Tuning a minibinder against a Thiobacillus tetratricopeptide repeat protein

The target is a tetratricopeptide repeat protein from Thiobacillus sp.

Target sequence: MHDADIDSLPEEAMALLQRGMALYRADPAGAELLFGIARSQAPASLPLYRALVKFYNRECAFDAAYDMAALGMQEAARLGQLPDDWRDWTLDMLNGKAASFALLTLKAMAFIELRRGNTPASVAILERLKQLDPSDGIGSSVVASLAAGI

Starting binder: MTIEEEIKELKAEAASLILQILATEAEMKRGDNSPEDEERLKEKARGLNEDLEDVWDKISEKSEELAQ

Predicted complex (target, then binder):
């Protein structure tokens, strides 16, 4: 797998995402079909998964946001040669762009879990992130502080 | 301002946005909102979530710059 494929979002796939996002409120099934076609055209495109997670978060579609984050994390883990289960990740495994994306996505999942009321799942992820992001470079501590205060 | 100071300010901004998001979403869940209030709250939540994603992007960019 070339690094260019990881970081790229092909123009055709981007157009499909934009069309689906514009259609989403009027025809959610049609939008989901367009999103599926975009994913099939660029299945290794980590920016594609990121764009959809951002979109679903803005729409407060937290189950869809979580499912898309999980798919993106699974793809990033495959590309970065990480275990499927984030509980088995160690700091020495987290090298390269795909691993960085996987870690960022794990933080996003912790916040989505908090927003949909699954505080124990959020806390479990955040406790692991203390070990995986010791420099707090991705800002995991911000989410952790708010989860603890709830 | 140093990169470290910028990251700290961005983290404070993210914390503020998250508090506002959680409060807005809790209000939406109470279920006694008029249709007009529901739409107002959804639009507020969209704006806050968009702002938070922009702040997260800036934190990541600054943190990568700092690590180099």
């Amino acid at each position: 797998m070339h690094d260019a494929d990881i970081d790229s979002l092909p123009e055709e796939a981007m157009a499909l995402l934009q069309r689906g996002m514009a259609l989403y409120r009027a025809d959610p099934a049609g939008a989901e079909l367009l999103f599926g076609i975009a994913r099939s055209q660029a299945p290794a495109s980590l920016p594609l998964y990121r764009a959809l997670v951002k979109f679903y978060n803005r729409e407060c579609a937290f189950d869809a946001a979580y499912d898309m984050a999980a798919l993106g994390m699974q793809e990033a883990a495959r590309l970065g040669q990480l275990p499927d289960d984030w509980r088995d990740w160690t700091l020495d495994m987290l090298n390269g762009k795909a691993a960085s994306f996987a870690l960022l996505t794990l933080k996003a999942m912790a916040f989505i879990e908090l927003r949909r009321g699954n505080t124990p799942a959020s806390v479990a992820i955040l406790e692991r992130l203390k070990q995986l992001d010791p420099s707090d470079g991705i800002g995991s501590s911000v989410v952790a502080s708010l989860a603890a205060g709830i | 301002m140093t990169i470290e100071e910028e990251i700290k300010e961005l983290k404070a901004e993210a914390a503020s946005l998250i508090l506002q998001i959680l409060a807005t979403e809790a209000e939406m869940k109470r279920g006694d909102n008029s249709p007009e209030d529901e739409e107002r709250l959804k639009e507020k939540a969209r704006g806050l979530n968009e702002d938070l994603e922009d702040v997260w992007d800036k934190i990541s960019e600054k943190s990568e710059e700092l690590a180099q």

Every structure and every change in binding here comes from prediction, with nothing measured.

The first mutant is Ala15Val, in the binder's first helix, where alanine only grazes the target's Val142 and Leu146. The prediction flags a possible affinity gain. Valine settles against Val142, as does the binder's neighboring Ala14, so a little more hydrocarbon probably fills this greasy spot better. The mutant becomes the incumbent, the design to beat.

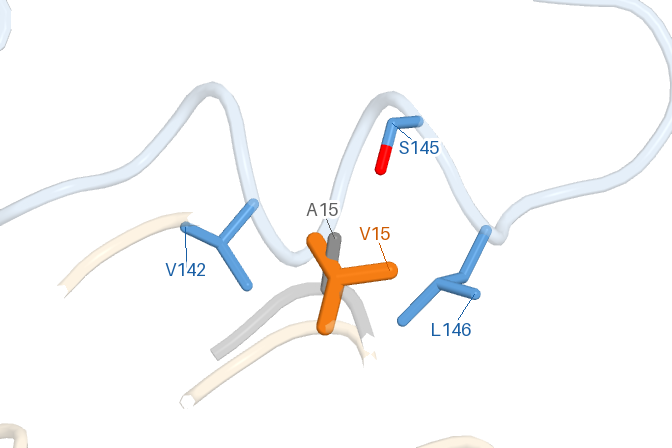
Ala15Val beside the target's Val142, Ser145 and Leu146, with the old side chain gray, the new one orange and target residues blue. Only one of the repeated predictions is pictured each time, with dashes for its possible hydrogen bonds; some don't hold up in repeat predictions, and the text doesn't count them.

Lys29Gln replaces a first-helix lysine that brushes the target's Arg115. For this substitution, predicted binding worsens. Glutamine finds no lasting contact, though so faint an interaction hardly explains the loss. Lysine stays.

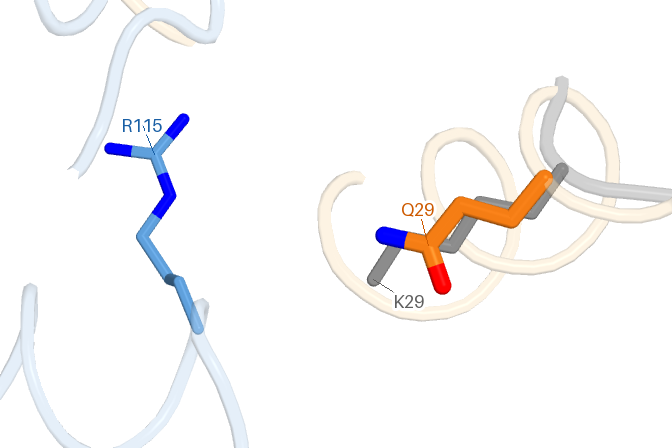
Lys29Gln near the target's Arg115.

On the second helix, Glu50Gln alters a glutamate that hydrogen-bonds to the target's Tyr24 and forms salt bridges with its Arg25 and Arg58. The change decreases the binder's predicted affinity. Glutamine only skims Arg58, and the binder's Glu43 also lets go of Arg25. A neutral amide is probably a poor stand-in for an acid between arginines, and Glu50 is kept.

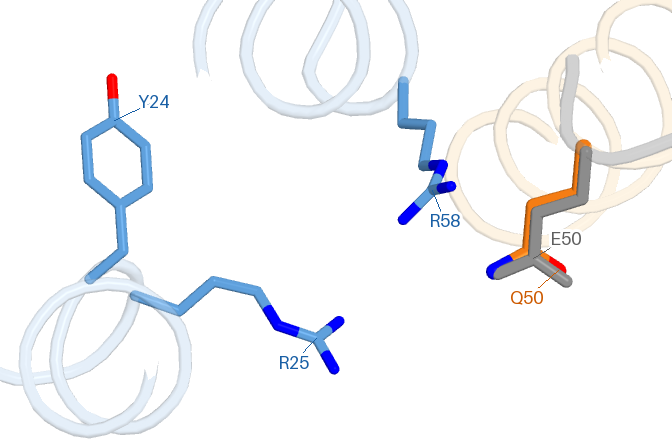
Glu50Gln with the target's Tyr24, Arg25 and Arg58.

Next comes Val15Ala + Arg46Gly + Glu53Phe. Val15 rests on the target's Val142. On the second helix, Arg46 lies against the target's Tyr24, Arg25 and Arg58 and pairs with its Glu59, while Glu53 meets its Lys54 and pairs with Arg58. In this variant, the modelled hold is much weaker. Phenylalanine spreads from the target's Arg50 to its Phe111, but both salt bridges vanish and the small replacements make little contact. Glycine also tends to destabilize helices. Any of these could contribute, and the set is dropped.

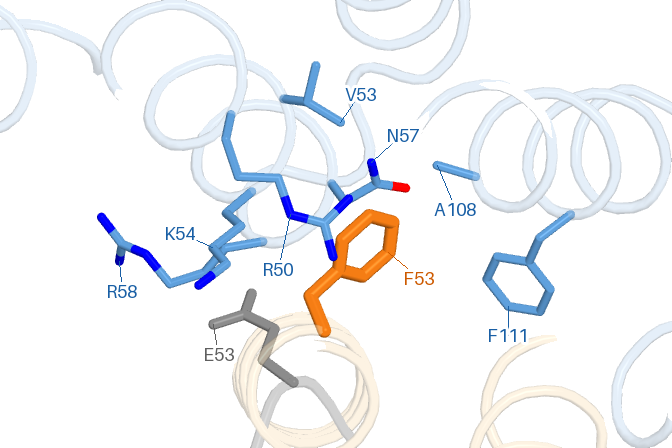
Glu53Phe among the target's Arg50, Val53, Lys54, Asn57, Arg58, Ala108 and Phe111.

Leu22Thr + Lys42Glu + Arg46Ile changes a first-helix leucine lying on the target's Arg115, a second-helix lysine just within reach of its Glu59, and Arg46 again. Afterward, the binder is expected to bind far more loosely. Thr22 loses touch, Glu42 only brushes the target's Arg25, and Ile46 keeps just its Arg58. Lost packing and the lost Glu59 salt bridge are plausible causes. The incumbent stands.

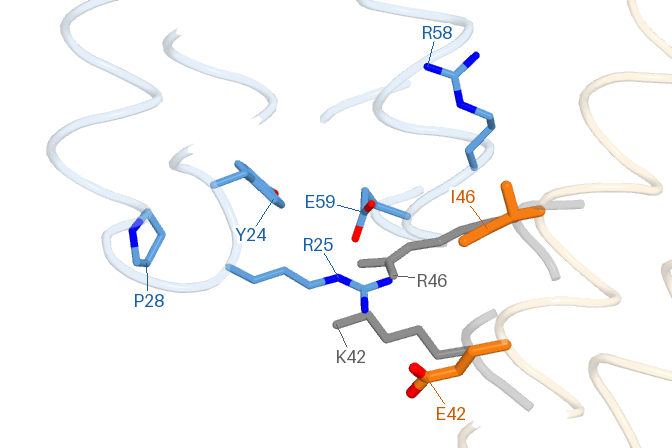
Arg46Ile and Lys42Glu near the target's Tyr24, Arg25, Pro28, Arg58 and Glu59.

Ser60Pro sits late in the second helix, where serine lightly touches the target's Leu104 and Gly137. The computed verdict is a binder on par with the incumbent. Proline nestles against the target's Leu104 and Ile138, while the binder's Trp56 leaves the target's Gly139. The new packing may be offset by proline's strain on a helix, and it is not adopted.

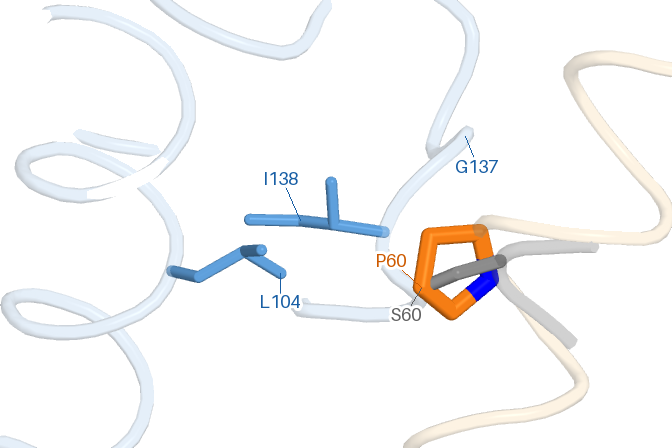
Ser60Pro beside the target's Leu104, Gly137 and Ile138.

Lys42Leu + Leu52Tyr + Glu53Gln lies wholly on the second helix. Lys42 grazes the target's Glu59, Leu52 leans on its Phe111, and Glu53 pairs with its Arg58. The prediction flags a possible large affinity loss. Leu42 reaches the target's Cys60, Tyr52 stays on Phe111, and Gln53 hydrogen-bonds to the backbone of the target's Lys54. These may not make up for the missing salt bridge, or tyrosine may fit awkwardly. None is retained.

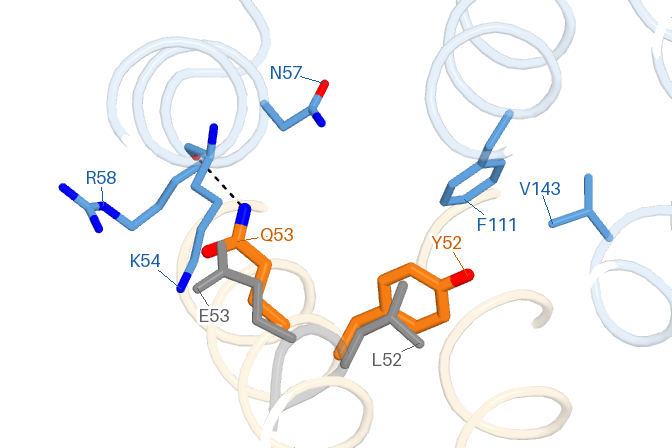
Glu53Gln and Leu52Tyr with the target's Lys54, Asn57, Arg58, Phe111 and Val143.

Met28Tyr replaces a first-helix methionine that rests on the target's Cys60. Here, predicted binding worsens sharply. Tyrosine hardly reaches Cys60, and the binder's Leu22 and Glu43 lose their packing too. A rigid ring may disturb a place where a flexible chain fits, so methionine remains.

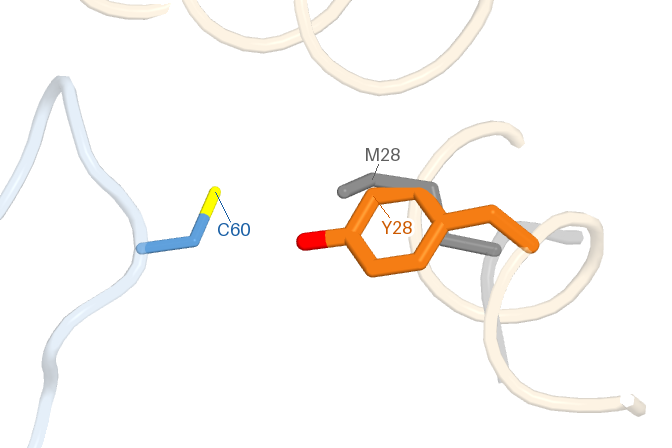
Met28Tyr next to the target's Cys60.

Arg46Leu changes only the arginine that spans the target's Tyr24, Arg25, Arg58 and Glu59. It greatly decreases the binder's computed affinity. Leucine retains just Arg58, and the binder's Glu50 loses its bonds to Tyr24 and Arg25. As with glycine and isoleucine, the side chain seems too short to cover this patch, and it is rejected.

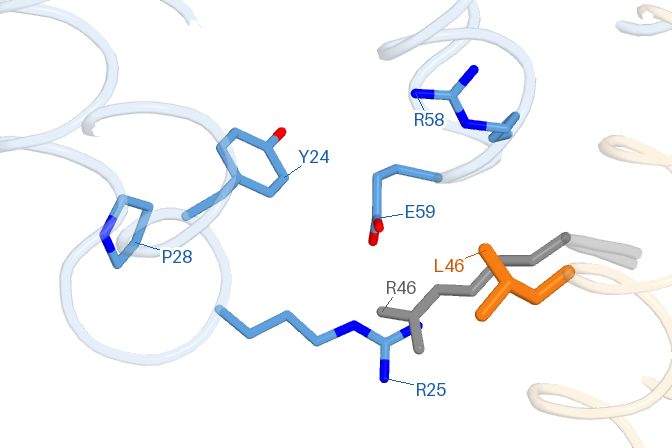
Arg46Leu facing the target's Tyr24, Arg25, Pro28, Arg58 and Glu59.

Glu25Asp + Glu43Ala + Glu53Asn alters acids on both helices, paired respectively with the target's Arg115, Arg25 and Arg58. Glu25 also lies against the target's Cys60 and Phe62. In this variant, the predicted hold is essentially unchanged. Asp25 keeps its salt bridge, Ala43 loses contact, and Asn53 retains only the target's Lys54. New packing by the binder's Val15 and Ile21 may compensate. The incumbent stays, but the charges at 43 and 53 look negotiable.

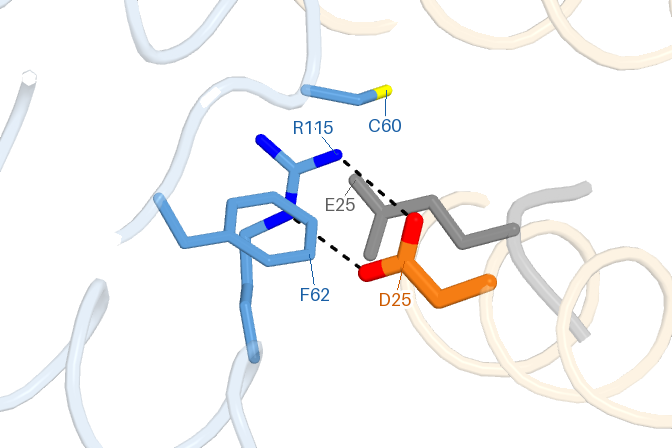
Glu25Asp with the target's Cys60, Phe62 and Arg115.

Ile18Phe + Leu22Phe + Glu53Tyr introduces aromatic rings. The first helix's Ile18 sits on the target's Phe111 and Leu146, Leu22 on its Arg115, and Glu53 against its Lys54 and Arg58. After these substitutions, the model expects much looser binding. Both phenylalanines reach the target's Ile150 and tyrosine finds Phe111, but the binder shifts. Its Lys11 loses a hydrogen bond to the target's Asp136, and its Val15 leaves the target's Val142. The combined bulk probably pushes the helices out of place, and the mutant is discarded.

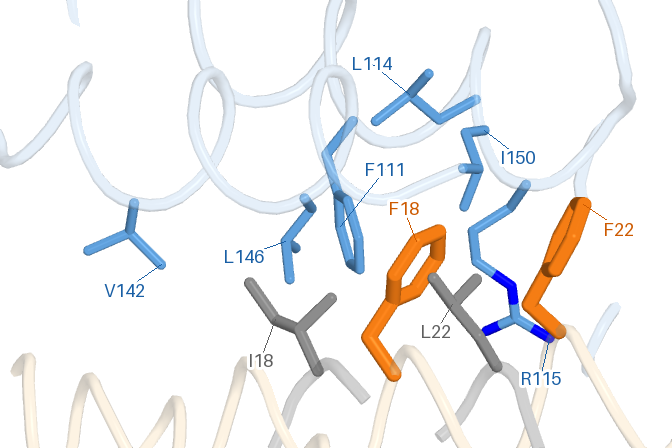
Ile18Phe and Leu22Phe among the target's Phe111, Leu114, Arg115, Val142, Leu146 and Ile150.

Glu25Asp + Arg46Trp + Trp56Phe revisits the partners of the target's Arg115 and Glu59, and changes a second-helix tryptophan lying on the target's Lys107, Gly139, Val142 and Val143. The computed verdict is a binder likely tighter than the incumbent. Asp25 holds its salt bridge, and Trp46 covers the target's Phe55, Arg58 and Glu59. Phe56 gives up Val143, which the binder's Ile18 now reaches, while its Val15 gains the target's Leu146 and its Ile21 the target's Phe111. Smaller side chains may let the first helix sit closer. This is the new incumbent.

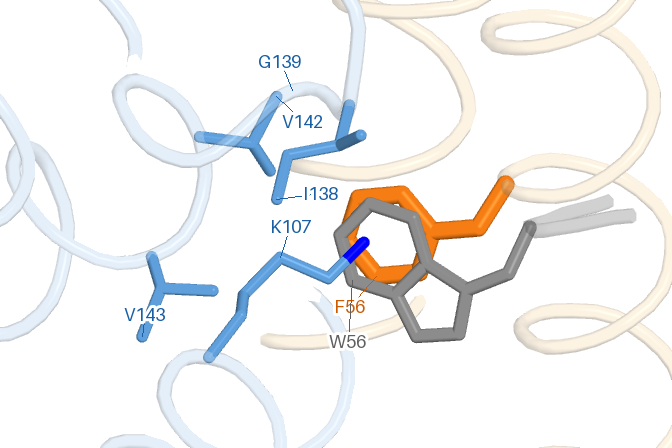
Trp56Phe against the target's Lys107, Ile138, Gly139, Val142 and Val143.

In Met28Gln + Ala45Leu + Glu50Gln, both Met28 and the second helix's Ala45 start out grazing the target's Cys60, and Glu50 is paired with its Arg58. The prediction flags probably no effect on affinity. Gln28 remains marginal, Gln50 loses the salt bridge, and Leu45 presses onto Cys60. That packing may offset the lost charge, or Glu50 may matter less now that it no longer binds the target's Tyr24 and Arg25. Nothing is carried forward.

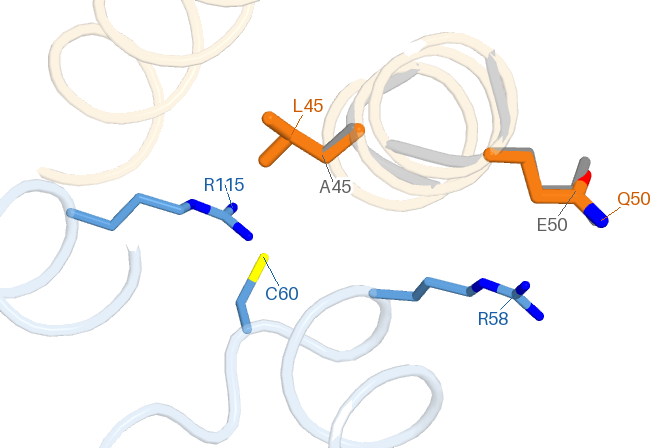
Ala45Leu and Glu50Gln near the target's Arg58, Cys60 and Arg115.

Glu50Asp shortens the acid that both lies along and pairs with the target's Arg58. With it, modelled binding worsens. Aspartate keeps the salt bridge but not the packing, and the binder's Asn49 loses a hydrogen bond to the target's Asn57. Reach appears to matter as well as charge, so glutamate stays.

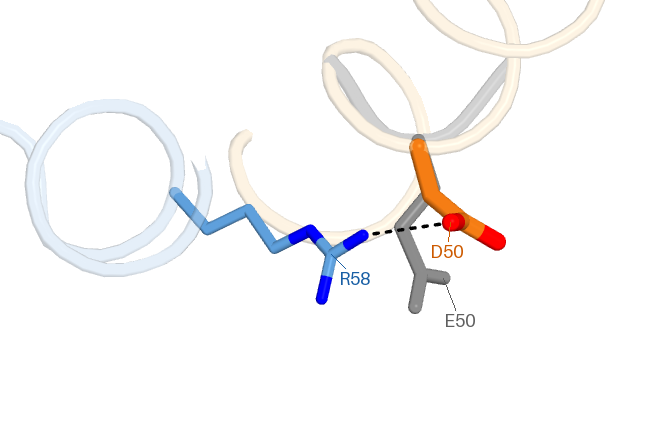
Glu50Asp beside the target's Arg58.

Trp46Arg restores arginine where tryptophan covers the target's Phe55, Arg58 and Glu59. The change leaves the binder's predicted affinity about where it was. Arginine recovers the target's Tyr24 and Arg25 and the Glu59 salt bridge. Either large side chain apparently serves, which suggests the earlier gain owes more to Asp25, Phe56 or both. The incumbent keeps Trp46.

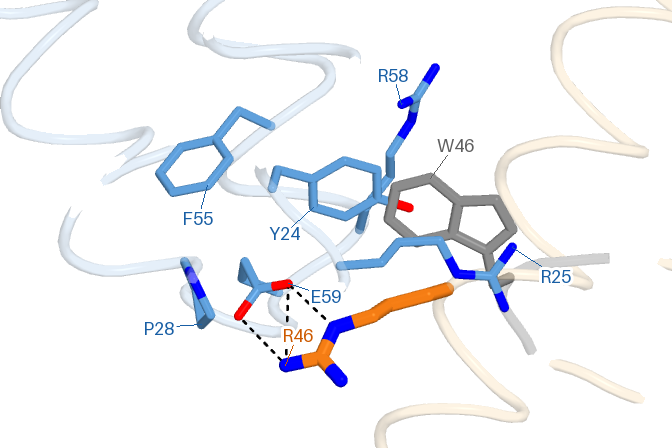
Trp46Arg with the target's Tyr24, Arg25, Pro28, Phe55, Arg58 and Glu59.

Leu19Phe + Asp25Glu + Phe56Met changes a first-helix leucine on the target's Leu146, the acid paired with its Arg115, and the ring on its Lys107, Gly139 and Val142. In this variant, the computed hold is weaker. Each replacement keeps those partners, but the recent packing gains of the binder's Val15, Ile18 and Ile21 disappear. That again hints at the seating of the first helix, without singling out a substitution. The set is dropped.

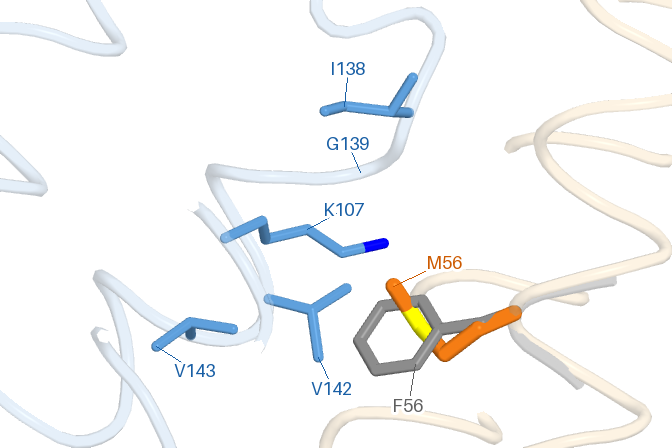
Phe56Met against the target's Lys107, Ile138, Gly139, Val142 and Val143.

Lys11Val + Asp25Gln + Lys29Phe runs along the first helix. Lys11 binds the target's Asp136 through both a salt bridge and a backbone hydrogen bond, Asp25 pairs with its Arg115, and Lys29 skims that arginine. Afterward, predicted binding is far looser. The binder docks differently, with Gln25 hydrogen-bonded to the target's Ser145 and neither Val11 nor Phe29 in steady contact. The lost salt bridges probably helped fix its position, and the charged residues stay.

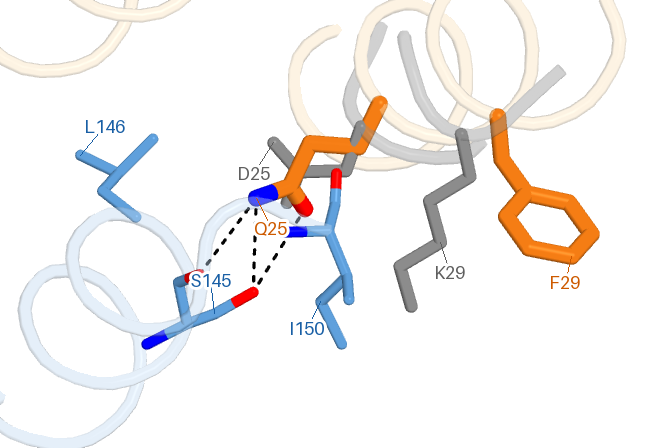
Asp25Gln and Lys29Phe near the target's Ser145, Leu146 and Ile150, with the old binder laid onto the new pose.

Ala14Met enlarges a first-helix alanine that sits on the target's Val142. The computed verdict is a binder likely looser than the incumbent. Methionine still touches Val142, but the binder's Val15, Ile18 and Phe56 each lose some packing. The longer chain may prop the surfaces apart, so alanine is kept.

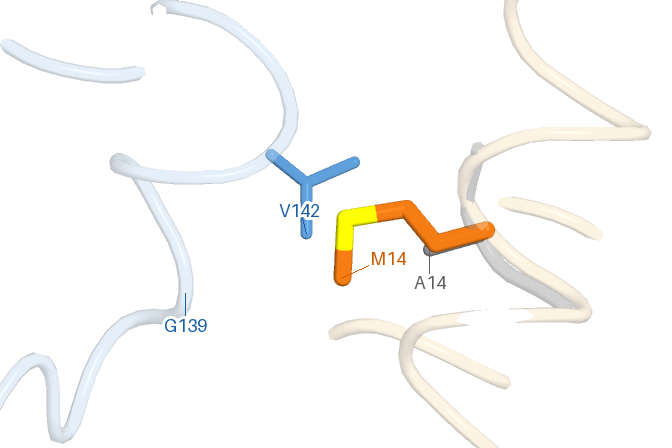
Ala14Met beside the target's Gly139 and Val142.

The best design overall is Ala15Val + Glu25Asp + Arg46Trp + Trp56Phe, with a confidently modelled interface and predicted binding far better than at the start.

Final binder: MTIEEEIKELKAEAVSLILQILATDAEMKRGDNSPEDEERLKEKAWGLNEDLEDVFDKISEKSEELAQ

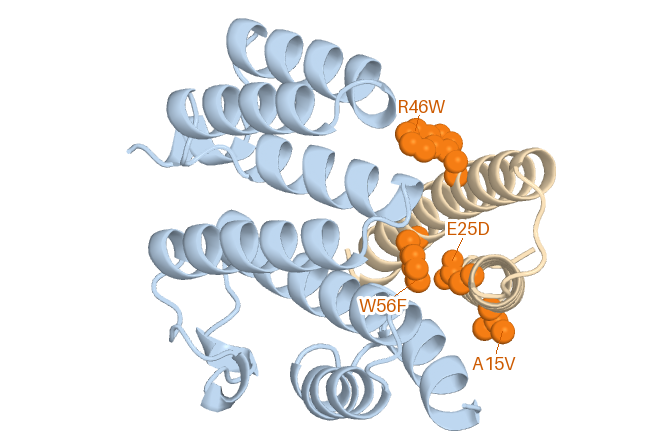
The final complex, with the target pale blue, the binder pale orange and side chains that differ from the start as orange spheres.

The predictions favor a snug hydrophobic center over the target's Phe111, Val142, Val143 and Leu146. On the binder, that means alanine at 14, valine at 15, medium aliphatic side chains at 18, 19, 21, 22 and 52, and an aromatic at 56, where phenylalanine belongs to the best combination. Around this center they favor matched charges: lysine at 11 for the target's Asp136, aspartate at 25 for its Arg115, and glutamate at 50 for its Arg58. Binder position 46 needs a large side chain that reaches the target's Glu59, either arginine or tryptophan, while 43, 53 and 60 appear more forgiving.

The predictions argue against smaller residues at binder position 46, methionine at 14, tyrosine at 28, glutamine at 29, several new rings crowded into the center, and removing the first helix's interface charges together. Added contacts seem to help only when the rest of the binder stays seated.